The target is an FBD domain-containing protein from the plant order Fagales, and the sequence used here may be just one of its domains. The binding site combines a β-strand available for backbone pairing with a largely hydrophobic surface of helices and loops, bordered by polar residues.

Target sequence: MVPNIQSRQALTYAVEVAELLPHMPIFKNLEYLAFDESLVNLDSVALLKILQKSPCLKTMEFYGEINLSLDCERNDRILDPVPPCFLSQLNCIKVCNYEGDEKELSAVKILLKNAVALDKMVITCSHHFVEDLENLKKVHEQLLKLRRGSKHCELVFDLYLS

Starting design, a 66-residue minibinder: MKSYYGTIKYKPIKSDSDAEPGIYDLEVEEGVDDDGDKTTTYTFEYTDPDGQSYLLTLTITEKEVD

This is the structural model for those sequences.
């Protein structure tokens, strides 16, 4: 099958963008990375580049919402190639204030699939779930069904009560 | 023993309609935070394929671990 021309042009362009940051150093001693913002786009080329330059990263912590582009034809290509830290050193991912929407579930799914050395993923649901325990149960069941690239990964599911 | 902690911030900024996607204007600044720990801050602009631009700030802090 011949790929869509628009898809080929997008792939070529993404490769060219990735090549525009040749001077970023290797963060060889970086062990912990926090995403201190309201929204993190997981399909960002800049994020992938930072992760590729962080071979010893052990922990990632997301304080805000994690997002994927809904119109991205390459959802299965996010984190491709898989950053080296995902293959050996990354053993903990923390997701705070989880809201349970489709974009967040998709982002967690991709993280669990690709972090093959992961010991633990901690998902802390936002406070408003206290008033909707049926939805909390549904969200928990959705997360439990996700495929884990790491066979020893523990999923810790918690409710943030402030 | 020393450990290194990073914080990333994505801040949407006004897009130039003619801007090419890419990563631009990398600046590196060394400093010290309020706790007295050494920092290195990498600041750059990222424009995604849809034309939306962001100011990215990666701050790496050196901490004593024990």
């Amino acid at each position: 099958m011949v790929p869509n021309i628009q898809s080929r042009q997008a792939l070529t362009y993404a490769v060219e963008v990735a090549e525009l940051l040749p001077h970023m150093p290797i963060f060889k001693n970086l062990e912990y990375l926090a995403f201190d913002e309201s929204l993190v786009n997981l399909d960002s080329v800049a994020l992938l580049k930072i992760l590729q330059k962080s071979p010893c990263l052990k922990t990632m912590e997301f304080y805000g919402e994690i997002n994927l582009s809904l119109d991205c034809e390459r959802n299965d290509r996010i984190l491709d190639p898989v950053p080296p830290c995902f293959l050996s050193q990354l053993n903990c991912i923390k997701v705070c204030n989880y809201e349970g929407d489709e974009k967040e579930l998709s982002a967690v799914k991709i993280l669990l699939k690709n972090a093959v050395a992961l010991d633990k993923m901690v998902i802390t649901c936002s406070h408003h779930f206290v008033e909707d325990l049926e939805n909390l149960k549904k969200v928990h069941e959705q997360l439990l069904k996700l495929r884990r690239g790491s066979k020893h990964c523990e999923l810790v599911f918690d409710l943030y009560l402030s | 023993m020393k450990s290194y902690y990073g914080t990333i911030k994505y801040k949407p900024i006004k897009s130039d309609s003619d801007a090419e996607p890419g990563i631009y204007d990398l600046e590196v600044e060394e400093g010290v935070d309020d706790d007295g720990d050494k920092t290195t801050t990498y600041t750059f602009e990222y424009t995604d394929p849809d034309g939306q631009s962001y100011l990215l700030t990666l701050t790496i802090t050196e901490k004593e671990v024990d």

Initially, the binder's first strand pairs with the target from Glu31 to Asp36, while its third and fourth strands cover target residues including Phe27, Ala46 and Ile50. All structures and outcomes here come from computed predictions of the interface, and none reflects a measured affinity.

## Design 1: G22K

G22K replaces a binder loop glycine that only grazes target Val17. The design scores level with the starting sequence, which remains the current lead. Lys22 finds no lasting partner, and the contacts of binder Tyr4 with target Leu30 and binder Ile23 with target Ala46 disappear without evident cost.

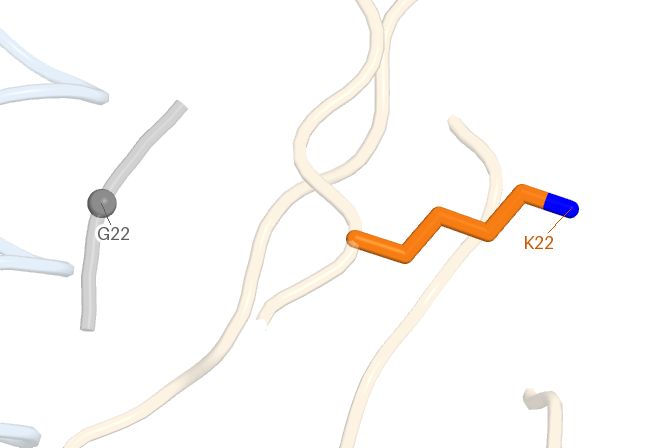
G22K, with the old binder laid onto the new pose, the old side chain gray and the new one orange; target residues, blue in close-ups, are too distant to be drawn here. Throughout, dashed lines are the polar contacts of just the one model drawn; the text counts only contacts that most of the models share.

## Design 2: G6N

Binder Gly6, in the first strand, forms backbone hydrogen bonds with target Tyr32 and Ala34. G6N is predicted to weaken binding greatly and is discarded. The binder can no longer be placed reliably on the target, possibly because the paired strands leave no room for an asparagine side chain.

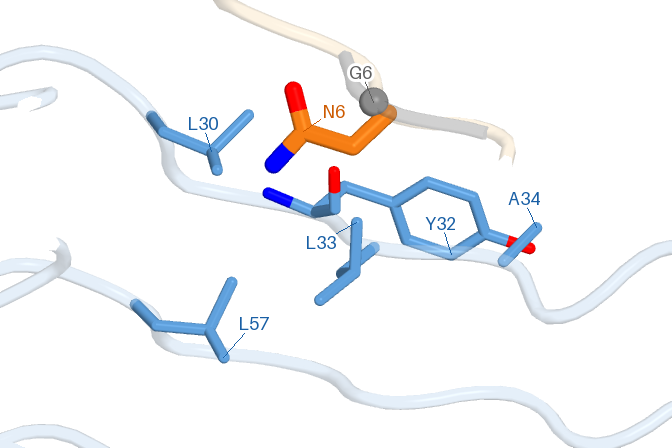
G6N laid onto the earlier pose, with target Leu30, Tyr32, Leu33, Ala34 and Leu57.

## Design 3: G6W and I8V

G6W alters the same glycine, while I8V shortens a first-strand residue that touches target Leu33, Phe35 and Ile50 and pairs with the backbone of Ala34 and Asp36. The design scores far below the current lead, and neither substitution is kept. No dependable binding geometry emerges. Crowding by the bulky tryptophan is a plausible cause, although its effect cannot be separated from that of the valine.

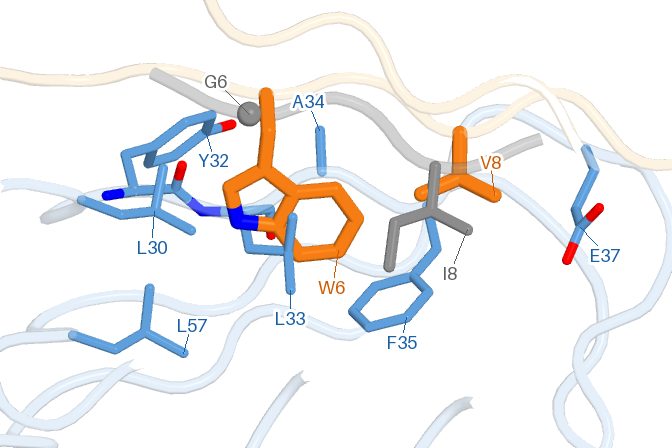
G6W and I8V laid onto the earlier pose, with target residues including Tyr32, Leu33, Ala34 and Phe35.

## Design 4: Y4R

Y4R replaces a first-strand tyrosine that rests against target Asn29 and Leu30 and shares a backbone hydrogen bond with Glu31. The substitution is predicted to be harmless, but brings no gain and is not adopted. Arg4 still touches Asn29, and its backbone bonds to target Tyr32 instead, suggesting that strand pairing does not need an aromatic ring here.

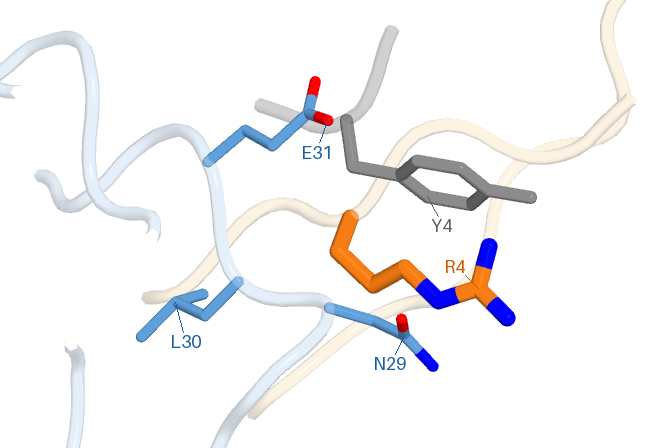
Y4R beside target Asn29, Leu30 and Glu31.

## Design 5: I8Q and I23S

I8Q and I23S make two binder isoleucines polar: Ile8, which contacts target Leu33, Phe35 and Ile50, and the loop residue Ile23, which contacts target Leu21 and Ala46. The result is expected to be a weaker binder and is set aside. Its position on the target is uncertain. Loss of hydrophobic contact is a likely explanation, with either substitution or both responsible.

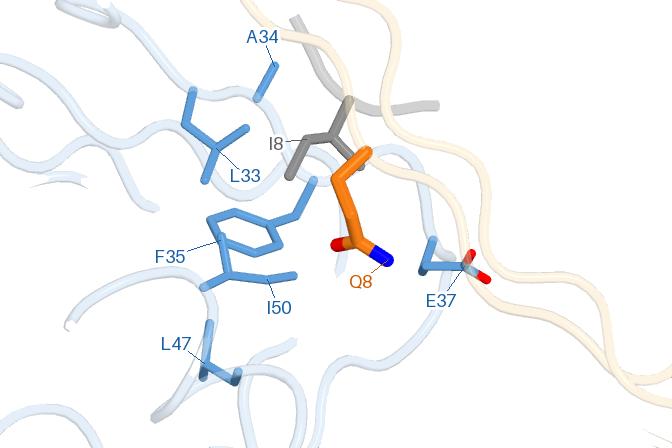
I8Q among target residues including Leu33, Phe35, Leu47 and Ile50.

## Design 6: T43I

T43I changes a third-strand threonine that has no consistent contact with the target. Predicted binding is essentially unchanged, so the current lead stands. Ile43 also stays clear of the target. Elsewhere, binder Lys9 and Ile23 gain contacts with target Glu37 and Met24, respectively, while binder Tyr4 leaves target Leu30 and binder Tyr10 loses its hydrogen bond to target Ser44.

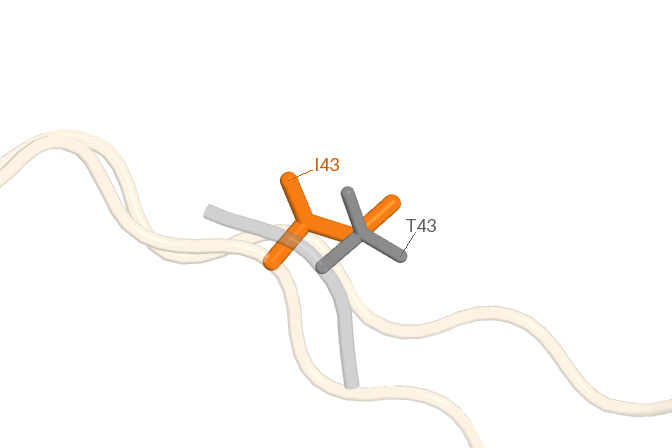
T43I, with no target residue near enough to be drawn.

## Design 7: G6S

G6S adds a small polar side chain to the binder glycine that pairs with target Tyr32 and Ala34. It is predicted to impair binding severely, and glycine is retained. Again the complex has no well-defined arrangement. That even serine is so costly suggests that this position has room for almost no side chain.

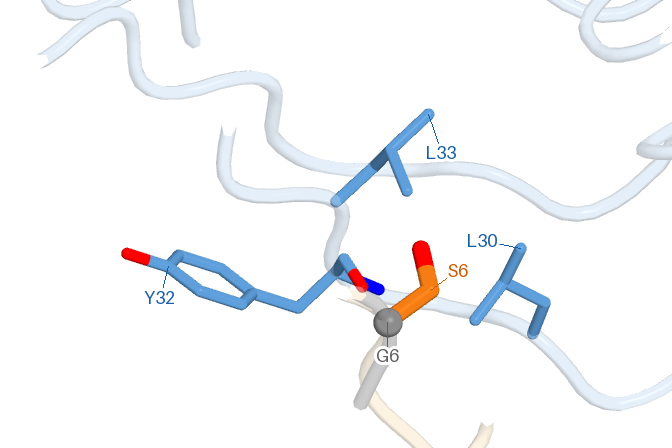
G6S laid onto the earlier pose, with target Leu30, Tyr32 and Leu33.

## Design 8: I8E

I8E introduces an acid where binder Ile8 meets target Leu33, Phe35 and Ile50. This design scores far below the current lead and is dropped. Its contacts cannot be assigned reliably, but burying a carboxylate among these nonpolar residues would probably strip it of water without supplying a compensating partner.

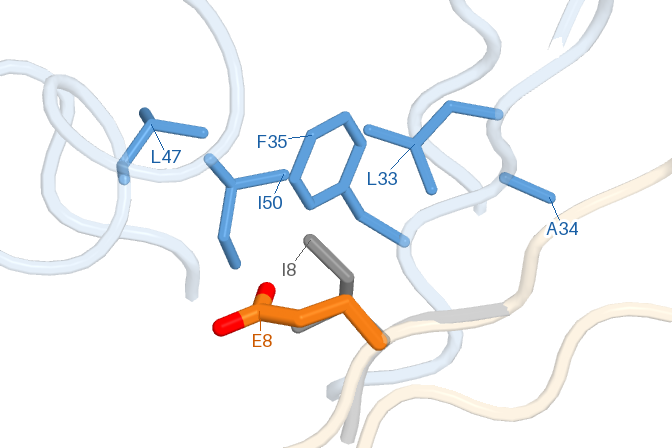
I8E with target Leu33, Ala34, Phe35, Leu47 and Ile50.

## Design 9: L58V

Binder Leu58, in the fourth strand, lies against target Phe27. Shortening it through L58V is predicted to be harmful, and the substitution is not kept. The modelled binder has no settled placement. Valine remains hydrophobic, so the likely problem is its shorter reach toward the target.

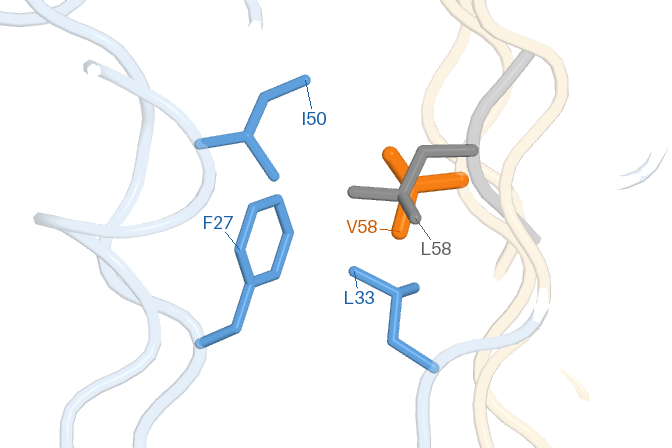
L58V near target Phe27, Leu33 and Ile50.

## Design 10: L58K

L58K exchanges the same leucine, next to target Phe27, for a long, positively charged residue. The design is expected to be a much weaker binder, and the current lead is unchanged. No trustworthy pose is available to inspect. Lysine has ample reach, but its charge is presumably ill suited to this hydrophobic patch.

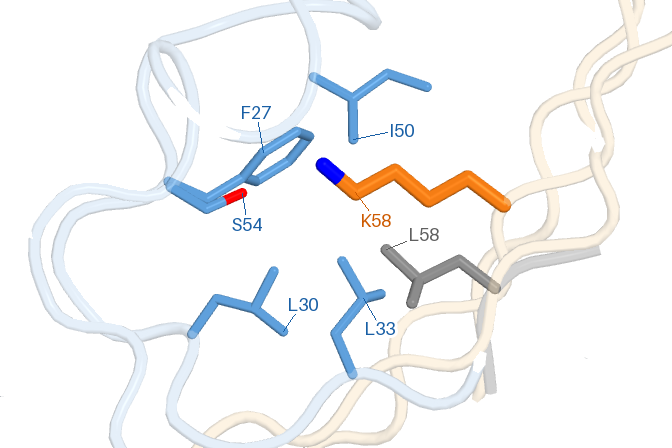
L58K with target Phe27, Leu30, Leu33, Ile50 and Ser54.

## Design 11: I8A and P21Y

I8A trims the binder side chain that touches target Leu33, Phe35 and Ile50, and P21Y replaces a loop proline that touches target Tyr13. Together they score about the same as the current lead and are not carried forward.

Ala8 preserves the backbone bonds to target Ala34 and Asp36 and still contacts Phe35, while Tyr21 meets target Glu16. Binder Thr7 and Tyr10 lose their contacts with target Asp36 and Glu37, respectively. Position 8 may tolerate lost bulk better than added charge, although Tyr21 could be offsetting a penalty.

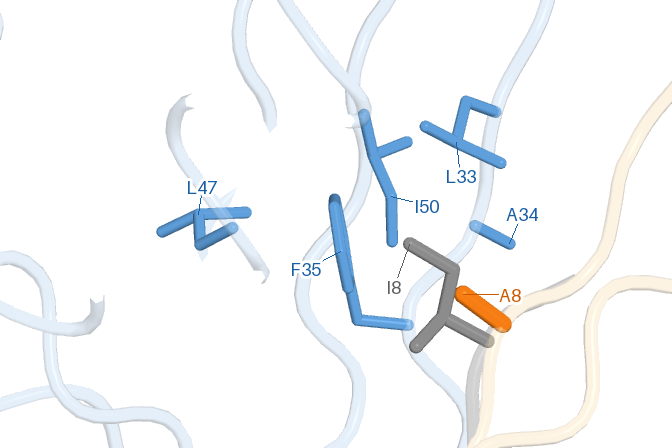
I8A facing target Leu33, Ala34, Phe35, Leu47 and Ile50.

## Design 12: Y46V

Y46V replaces a third-strand tyrosine that lies across target Ser44, Val45 and Ala46 and hydrogen-bonds to the Val45 backbone. The substitution is predicted to strengthen binding, and this design becomes the current lead.

Of those partners, binder Val46 keeps only Ala46. The binder shifts, however, bringing its Pro49 against target Val45 and its Leu56 against target Ile50. Binder Tyr4 and Thr7 lose contact with target Leu30 and Asp36, and binder Tyr10 loses its bond to Ser44. Removing the large ring may let the sheet settle more favorably over the target helix.

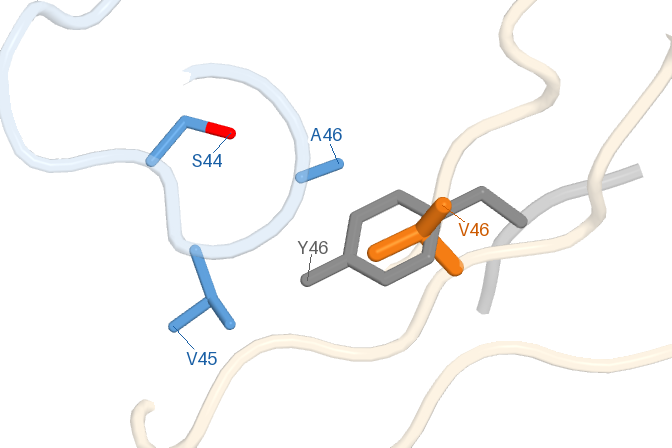
Y46V beside target Ser44, Val45 and Ala46.

## Design 13: L26V

L26V shortens a second-strand leucine that makes glancing contact with target Pro22 and His23. The predicted effect is neutral, and leucine stays. The pose shifts and Val26 brushes target Leu11 and His23, so neither side chain appears to contribute much in this setting.

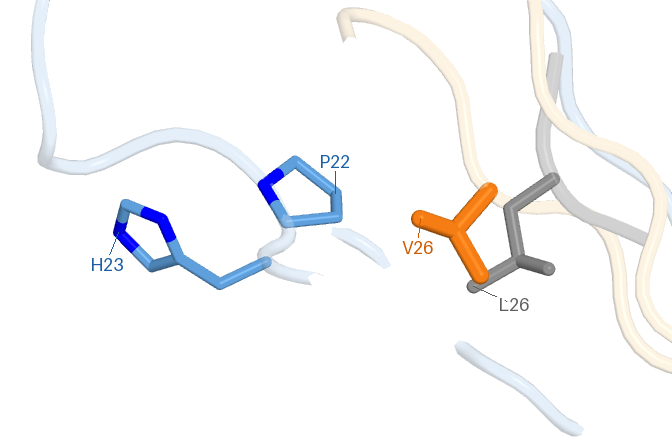
L26V near target Pro22 and His23.

## Design 14: G22F

G22F places an aromatic ring on binder Gly22, a loop residue with no persistent target contact in the current lead. The two designs score alike, and the substitution is left out. Phe22 only skims target Leu21. Together with G22K, this suggests a tolerant position at the margin of the interface.

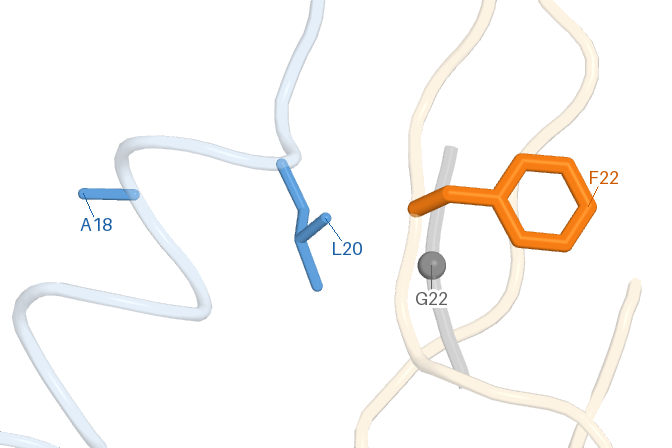
G22F with target Ala18 and Leu20.

## Design 15: V46P

V46P puts proline in place of the third-strand valine that contacts target Ala46. It is predicted to be harmless, though it does not displace the current lead. Pro46 maintains that contact, and binder Tyr10 regains its hydrogen bond to target Ser44. Proline often disrupts strands, but here it seems to serve as another compact nonpolar residue.

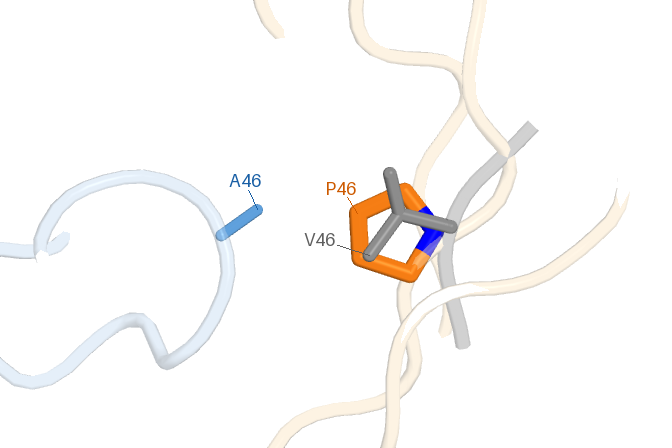
V46P next to target Ala46.

## Design 16: L58F

L58F enlarges the fourth-strand leucine that touches target Phe27. The design scores above the current lead and takes its place.

Phe58 reaches target Leu30, Leu33 and Ile50 as well as Phe27. As the pose adjusts, binder Ile23 trades target Lys49 for Leu21 and Val45, and binder Phe44 meets target Ala46. Binder Ile8 gives up Ile50, and binder Tyr4 loses its backbone bond to target Glu31. The ring probably fills a hydrophobic hollow more completely, which would also explain the results with the shorter valine and the charged lysine.

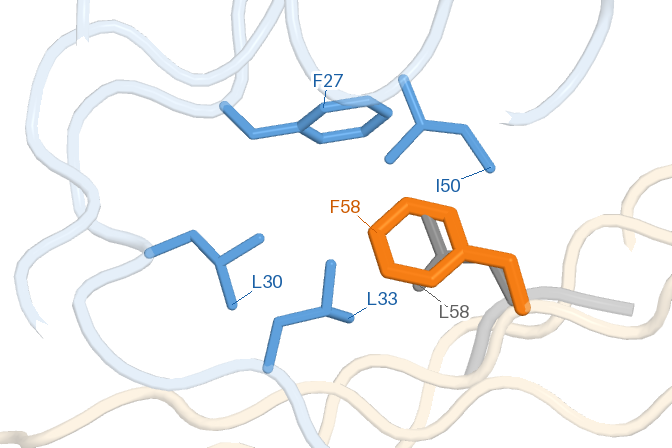
L58F among target Phe27, Leu30, Leu33 and Ile50.

## Design 17: T7I and V46E

T7I changes a first-strand threonine in light contact with target Leu33 and Ala34, and V46E changes a valine that now only grazes target Ala46. The pair is predicted to improve binding, and both substitutions enter the current lead.

Ile7 remains marginal, brushing the same residues and target Asp36. Glu46 lies against target Ser44 and Val45 and hydrogen-bonds to Ser44 and the backbone of Val45 and Ala46. Binder Asp50 gains a salt bridge to target Arg74, while binder Ile23 leaves target Leu21 and binder Asp48 loses a hydrogen bond to target Asn41. A carboxylate suits the exposed backbone amides at the start of a helix, which offers a plausible explanation, but neither substitution is tested alone.

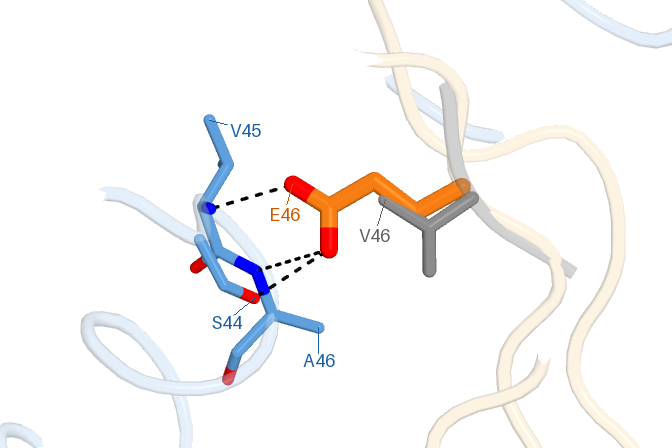
V46E, with the old binder laid onto the new pose beside target Ser44, Val45 and Ala46.

## Design 18: Y24Q and Y54F

Y24Q replaces a second-strand tyrosine that contacts target Leu11, and Y54F removes the hydroxyl from a fourth-strand tyrosine that just reaches target Asn41. The design is expected to be a stronger binder, and both substitutions are kept.

Gln24 has no stable target partner, whereas Phe54 settles against target Asn41 and Ser44, and binder Ile23 recovers its contact with target Lys49. Losing the hydroxyl may let the ring sit closer, although the gain cannot be assigned to either substitution.

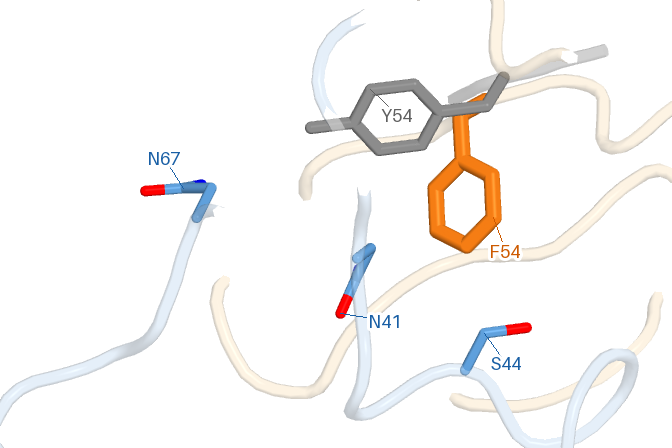
Y54F with target Asn41, Ser44 and Asn67.

## Final design

Design 18 is the best overall and scores far above the starting sequence, with a confidently predicted interface. It carries T7I, Y24Q, Y46E (by way of valine), Y54F and L58F.

Final sequence: MKSYYGIIKYKPIKSDSDAEPGIQDLEVEEGVDDDGDKTTTYTFEETDPDGQSFLLTFTITEKEVD

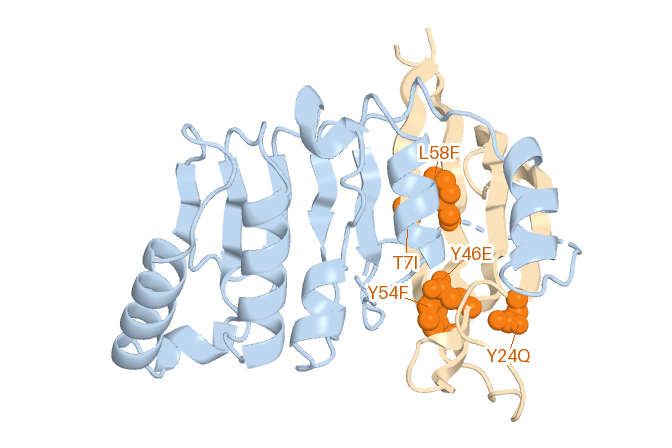
The final complex, with the target pale blue, the binder pale orange and side chains that differ from the start as orange spheres.

## What the target wants from a binder

The predictions favor a first strand that pairs closely with target Tyr32, Ala34 and Asp36. Binder position 6 is best left as glycine, since every design that replaces it scores far lower. Position 8 suits a nonpolar side chain facing target Leu33 and Phe35; isoleucine serves, and alanine is tolerated alongside P21Y.

Beside this strand, the favored binder covers the hydrophobic surface around target Met24, Phe27, Ala46 and Ile50. Phenylalanine is the best residue tried at position 58, accompanied in the model by binder Ile23, Tyr42, Phe44, Leu56 and Ile60. At the polar border, the best design uses Glu46 to hydrogen-bond at the start of the target helix, Tyr10 and Phe54 to contact target Asn41, and Asp50 to pair with target Arg74, although their separate contributions are unresolved.

The substitutions tried at binder positions 4, 22, 26 and 43 make little predicted difference. The choices to avoid are a side chain at position 6, charge at positions 8 or 58, a shorter residue at 58, and polar residues at 8 and 23 together.